Q: The target is the PHR domain-containing protein from Allacma fusca.

Target sequence: MYSISFRANRSILIKALSFWGPFRQERENYNLKVIVSEQKNKFPGSRKTHEVVLDKFEVLAEAENSKMFVVQCPRAIRLEKGNWIRVRFQLDGAETCVCSSVSNSYYLRECDIEFDFLDSSHQVPEIYFELTE

Starting binder: QTAEEKAKAARIQAEEKKNRKEREKEWKEEHGKVAFILFIDYDLTMGPLSSSKKKGDDDDFDSDDDN

Here is the predicted structure of the unmutated complex.
């Protein structure tokens, strides 16, 4: 199972994630499994982490060759300001296109929010979210 | 070989940049509110991401630990 981890400097509601479609096939129906968890240190300054599962879901998604497809979260996932969230996912189906992030930090001027990323799995090129504030 | 793959990746990225605006518009129309979209700046590479790693590992994803 692959993952992407990120945090934001403002609280947000995650509404959808995008994924890359198949590399070779013209169309595919993926069985997508997602586990979303919040990562916390067990205590301040600890190197050990504790994960709290926020949601877990499985969906069927249709995808076209070399295009992104958007998967709506069945429930909005709350990302608290400064907390690390980890999205683990598995795409059962044909091999996908992949990507590599060029930055570990990203600023979105439209809503004055900054994201930090860890543990990229070469997927999830877009995150759809709303501000809670 | 990789030159051909790089050209394909560049074309795909350019097309998806255009499609992104349409997805944003469709999201607003469907949900009645604008969701912000974080576009992760990336290099698209021609490397498969296999979703099937092991033959015996695609069993019950819904089974957490105690079921």

A: All structures here, and all verdicts on binding, are computed rather than measured.

Q: What does T45->A do in the binder's second strand?

A: It is predicted to be neutral, so the starting binder remains the working design. Threonine and alanine both hydrogen-bond to target V98 backbone to backbone, which probably explains why the side chain can shrink.

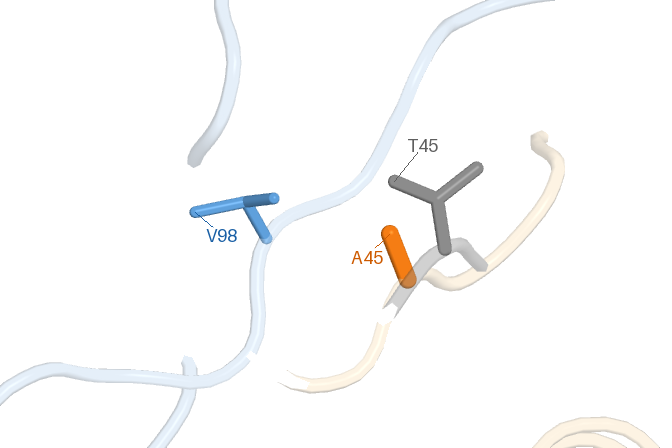
T45->A beside target V98, with the old side chain gray, the new one orange and the target blue. Here and below, any dashes link polar atoms that lie close in one sampled model; a bond that most other predictions lack is treated as absent in the text.

Q: What about the loop swaps Y42->Q and P48->K?

A: The score is about level, and neither is kept. Tyrosine rests against target C99 and proline against target E95. Glutamine only grazes the target's S103 and Y106, and lysine brushes E95 and its surroundings. The contacts don't explain why this looser fit is tolerated.

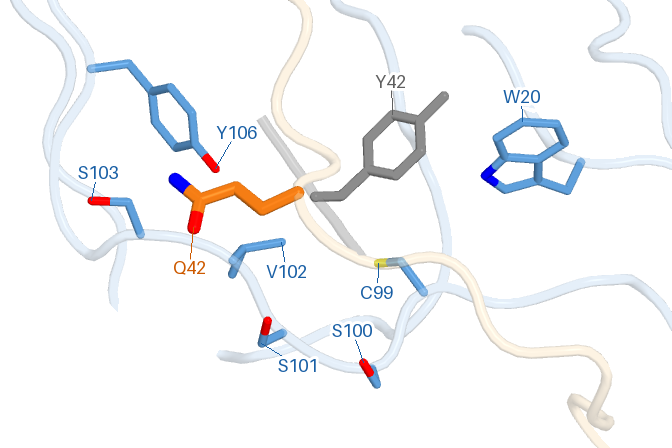
Y42->Q among target residues including C99, S103 and Y106.

Q: And I37->V and F39->Y in the first strand, with L49->A in a loop?

A: The modelled interaction holds steady, and the working design is unchanged. Valine still meets target E126 and Y128, and tyrosine still meets E126, as suits conservative replacements. Alanine retains target Q123 but gives up Y2, V98 and a backbone bond to T96, with no apparent net cost.

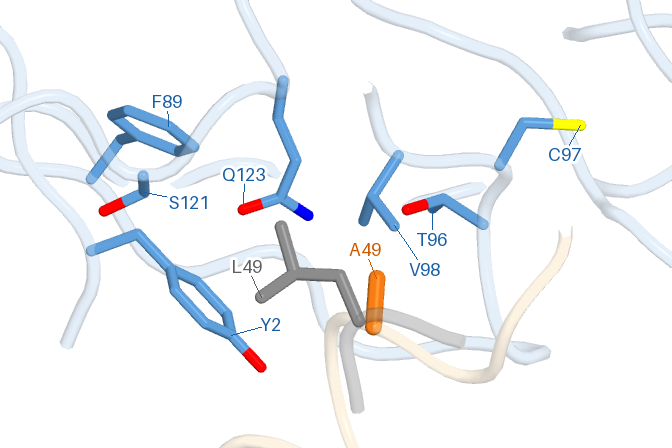
L49->A with target residues including Y2, T96, V98 and Q123.

Q: How does E30->Q fare in the first helix?

A: It is predicted to be neutral and is set aside. Either side chain only skims target Q72, so the charge here seems to matter little.

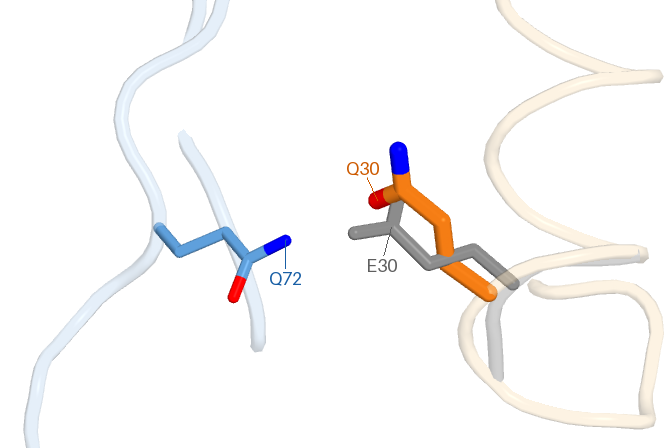
E30->Q next to target Q72.

Q: What happens with D65->F in the second helix?

A: The modelled interaction gets stronger, and F65 enters the working design. Aspartate has no stable partner, whereas phenylalanine lies against target K33, I35, K56, F57 and E58, and its backbone hydrogen-bonds to K56. The ring likely suits the nonpolar residues and the carbon stretches of the charged ones. Nearby, binder F61 gains target R88 and F89.

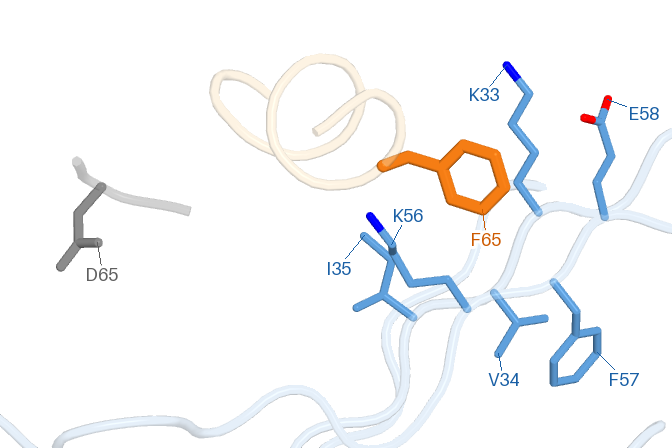
D65->F near target K33, I35, K56, F57 and E58, with the old binder laid onto the new pose.

Q: What of R23->P in the first helix, paired with the loop swap L49->F?

A: The pair is far inferior by the score and is dropped. Beforehand, arginine touches target M68 and forms a salt bridge with target E126, while leucine touches target V98. Afterwards the binder cannot be placed reliably, so the new contacts are unknown. Proline removes the charge and may break the helix, but this round doesn't separate the swaps.

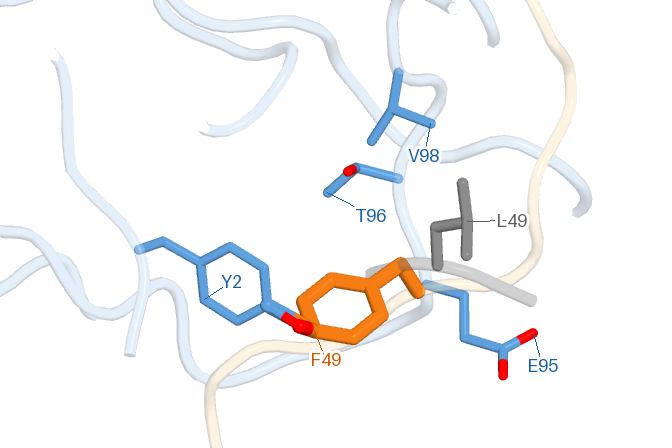
L49->F with target Y2, E95, T96 and V98.

Q: How about S50->P in the loop?

A: This swap is predicted to boost binding and is carried forward. Serine hardly reaches target E95, while proline settles against target H122, and binder L49 regains target Y2. Proline restricts the backbone, so it may also hold the loop in a useful shape.

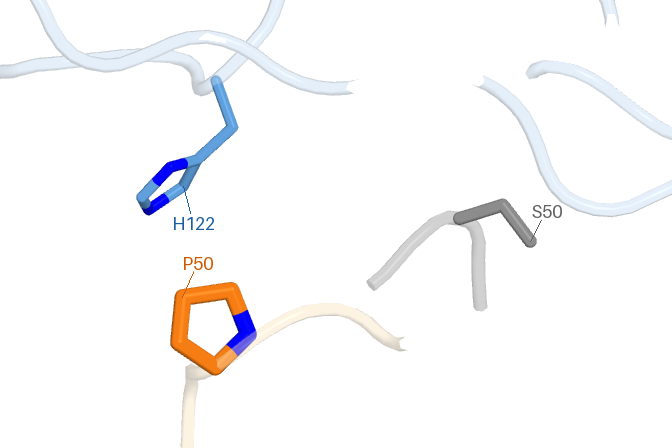
S50->P beside target H122, with the old binder superimposed on the new pose.

Q: What follows from I40->A and M46->V in the loops, plus T45->V in the second strand?

A: Together they are predicted to be deleterious, and none is kept. Isoleucine nestles among target S101, Y106, F117 and P125, with a backbone bond to P125; alanine holds none of these. V45 preserves the backbone bond to target V98, and V46 keeps target F23 while trading C97 for E95. Losing isoleucine's nonpolar bulk is the likeliest cause, though it isn't isolated here.

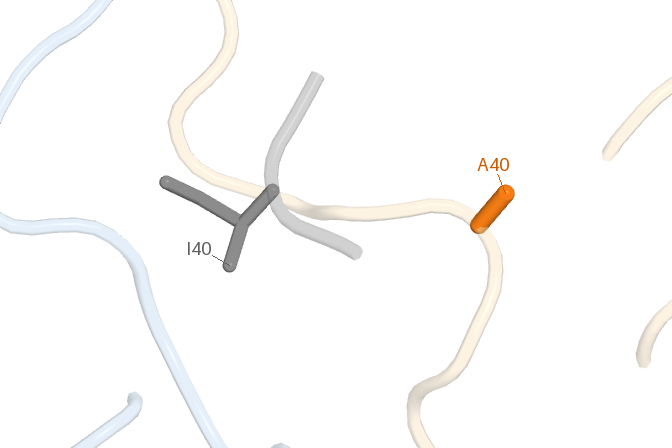
I40->A with the old binder overlaid on the new pose and no target residue near enough to draw.

Q: And F39->V in the first strand with L44->H in the second?

A: The modelled interaction gets weaker, so the working design stands. Valine scarcely reaches target E126, on which phenylalanine rests. Histidine hydrogen-bonds to target S100 but gives up leucine's contact with target W20. The new polar bonds may not repay the lost packing, and either swap could be responsible.

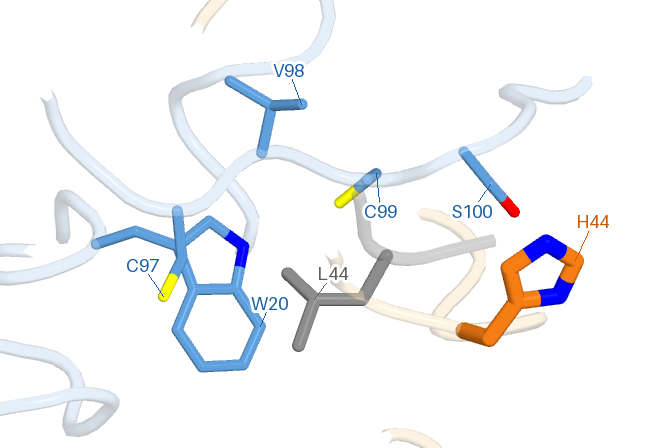
L44->H with target W20 and C97 through S100.

Q: What does the loop swap G47->V do?

A: It is inferior by the score, and glycine stays. Glycine makes only glancing contact with target F23, T96 and V98. Valine adds a backbone bond to V98, but elsewhere binder H31 loses its bond to target Q72, and binder K33 its salt bridge to target E130. Perhaps the loop needs glycine's flexibility to seat the rest of the chain.

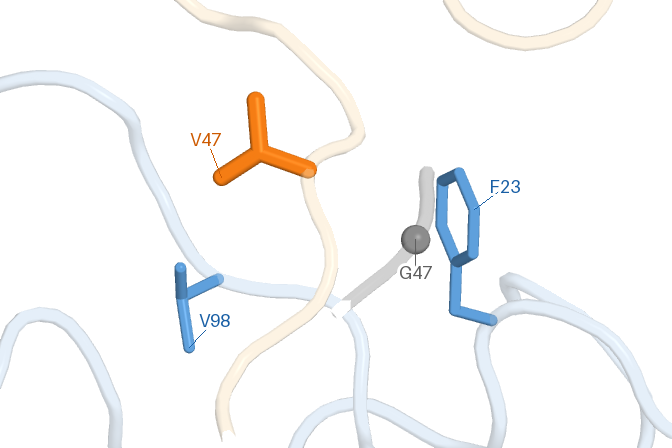
G47->V near target F23 and V98, with the old binder laid onto the new pose.

Q: How do the strand swaps A35->S and T45->V fare together?

A: They are predicted to be beneficial, and both join the working design. Serine lets go of alanine's contact with target Y128 and only brushes F129 and E130. Valine keeps threonine's backbone bond and packing with target V98, possibly offering a better nonpolar match. Binder V34 also gains a backbone bond to target L131, and binder L38 reaches target L108. Neither swap can take the credit alone.

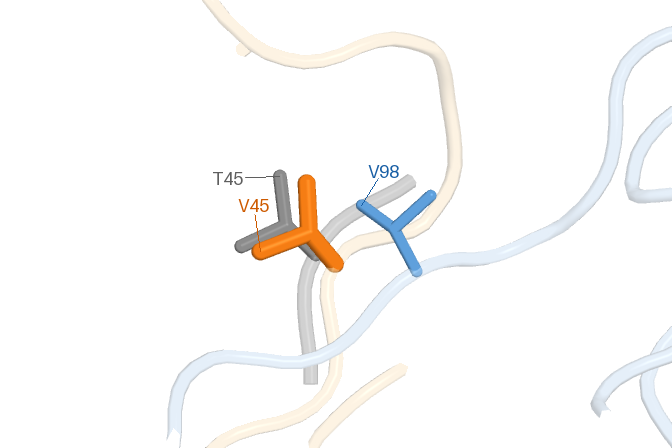
T45->V beside target V98.

Q: What about I40->A by itself?

A: It is predicted to diminish binding sharply and is discarded. Isoleucine's packing against target S101, Y106, F117 and P125 disappears, along with the backbone bond to P125. Alanine merely grazes target C99 and S101, and the binder shifts position. This suggests that the large nonpolar side chain anchors the loop.

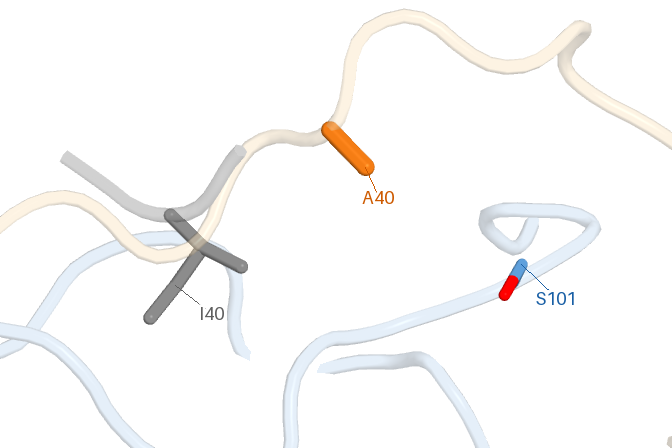
I40->A near target S101, with the old binder superimposed on the new pose.

Q: And S35->A and V45->E in the strands, with D64->E in the second helix?

A: The combination is inferior by the score and is not adopted. Position 35 remains marginal, and E45 keeps valine's contacts with target V98. E64 retains the salt bridge to target R88 and adds target I35. Backbone bonds from binder V34 to target L131 and binder F65 to target K56 are lost. A charge beside nonpolar V98 may be costly, as may undoing the serine.

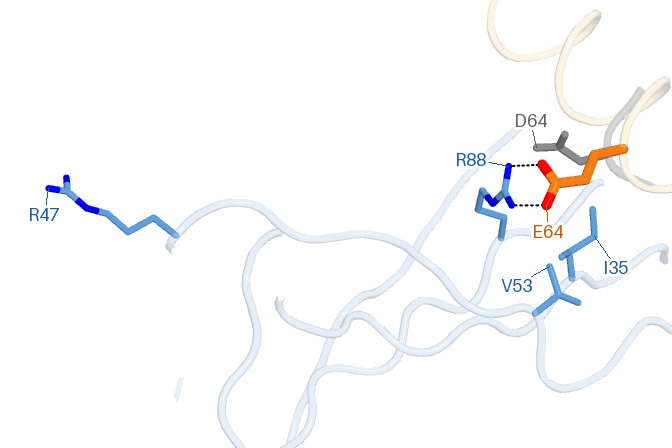
D64->E with target I35, R47, V53 and R88.

Q: What comes of L44->Y in the second strand?

A: The modelled interaction weakens, so leucine stays. Tyrosine packs and bonds with target S100 in place of leucine's contact with target W20, and binder V45 loses its backbone bond to target V98. Histidine makes a similar trade, which suggests that leucine fits beside W20 better than these polar rings do.

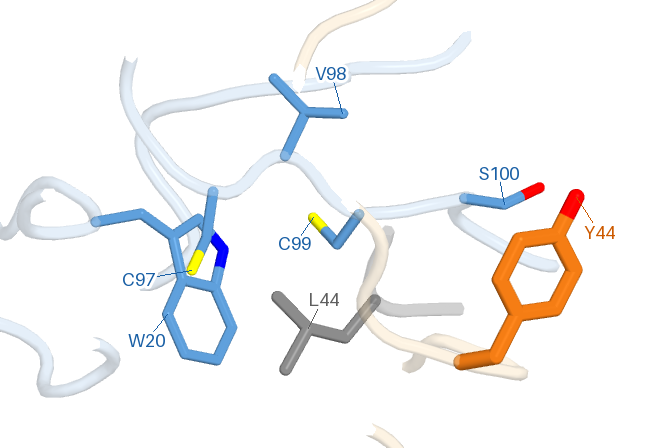
L44->Y with target W20 and C97 through S100.

Q: What does D64->E do alone?

A: It is predicted to be neutral, and aspartate remains. Both acids form a salt bridge with target R88 and a backbone bond to target K56. Glutamate adds target I35, while binder F65 again loses its bond to K56. The earlier three-swap setback therefore more likely involves position 35 or 45.

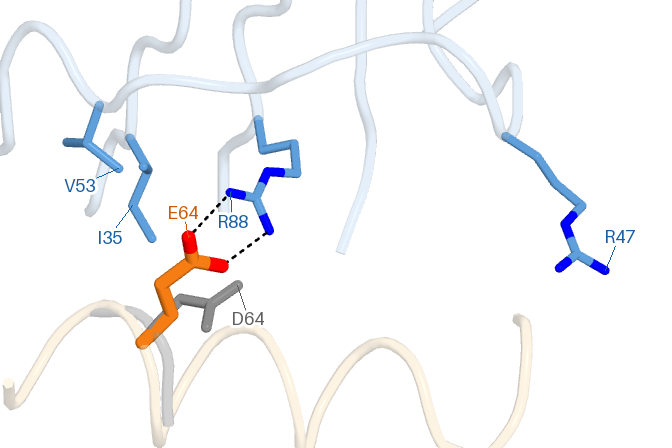
D64->E amid target I35, R47, V53 and R88.

Q: How about F36->K in the first strand with Y42->M in the following loop?

A: The modelled interaction gets much weaker, and both are rejected. Lysine keeps phenylalanine's backbone bond to target F129 and its contacts with E110, C111 and F129, but loses L131. Methionine keeps target C99 and P125 but loses tyrosine's reach to W20 and M68. Since position 42 accepts glutamine in an earlier design, a charge on the largely nonpolar patch around binder position 36 is the stronger suspect, though unproven.

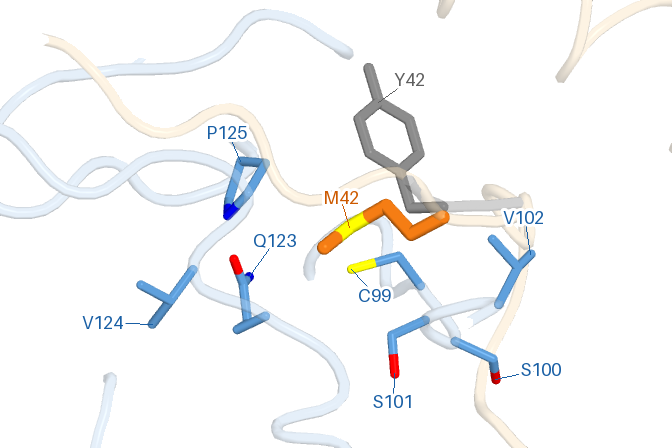
Y42->M with target residues including C99, V124 and P125.

Q: What happens with E5->D and R23->K in the first helix, plus V34->N in a loop?

A: The trio is superior by the score and becomes part of the working design. Position 5 has no lasting target contact either way. Lysine preserves the salt bridge to target E126 and also packs against it. Asparagine keeps the backbone bond to target L131 but drops valine's contact with target E130. Elsewhere, binder K8 gains a hydrogen bond to target N65. Closer packing at E126 may help, but no swap is isolated.

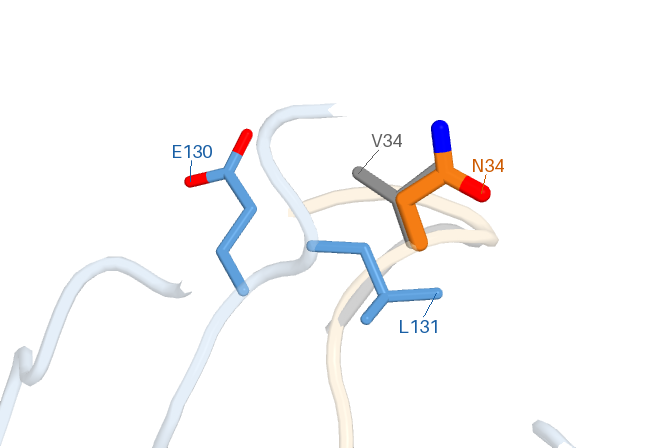
V34->N beside target E130 and L131.

Q: And S35->N and V45->S in the strands, with D62->L in the second helix?

A: Predicted binding is about the same, so none is carried forward. Asparagine improves on serine's light touch with a hydrogen bond to target K15 and packing against E130. S45 keeps the backbone bond to target V98 but loses the packing, and position 62 stays at the fringe near target Q90. Gains and losses may cancel.

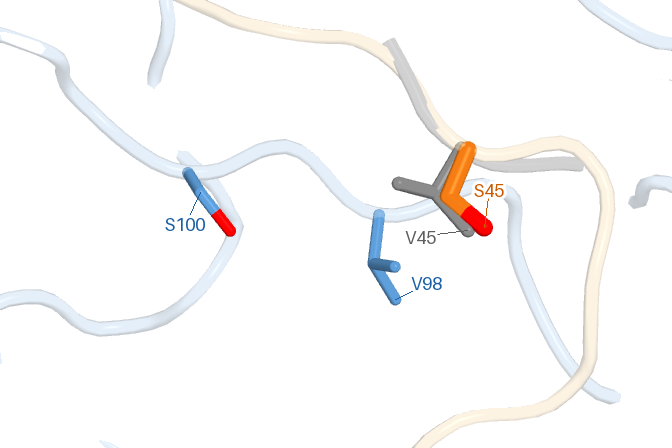
V45->S with target V98 and S100.

Q: Which design is best overall?

A: The one carrying E5->D, R23->K, V34->N, A35->S, T45->V, S50->P and D65->F. It is far superior to the start by the score, and its interface is predicted with confidence.

Final binder: QTAEDKAKAARIQAEEKKNRKEKEKEWKEEHGKNSFILFIDYDLVMGPLPSSKKKGDDDDFDSDFDN

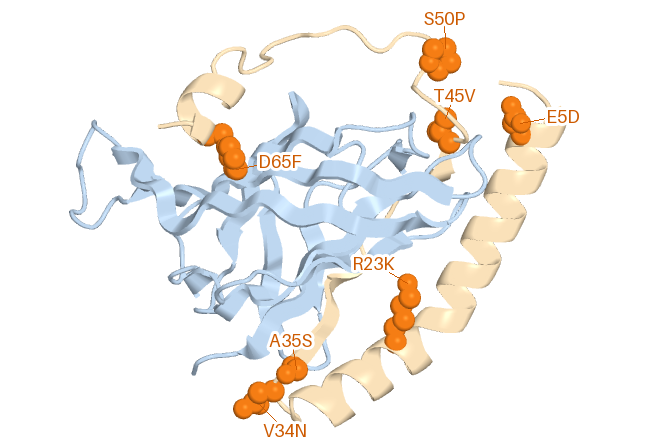
The final complex, with the target pale blue, the binder pale orange and side chains that differ from the start as orange spheres.

Q: What does this target want from a binder?

A: The predictions favor backbone pairing supported by nonpolar side chains. Binder F36, L38 and I40 pair with target F129, I127 and P125, and the evidence for bulk is clearest at I40. In the second strand, they favor leucine at 44 against target W20 and a backbone bond from 45 to target V98, where small uncharged residues are tolerated.

Around that core, they favor a positive residue at binder position 23 facing target E126, glycine at 47, proline at 50 by target H122, either acid at 64 for target R88, and phenylalanine at 65 against target I35 and F57.

They disfavor alanine at binder position 40, tyrosine at 44 and valine at 47. Proline at 23, lysine at 36, histidine at 44 and glutamate at 45 also look risky, though each appears only alongside other swaps.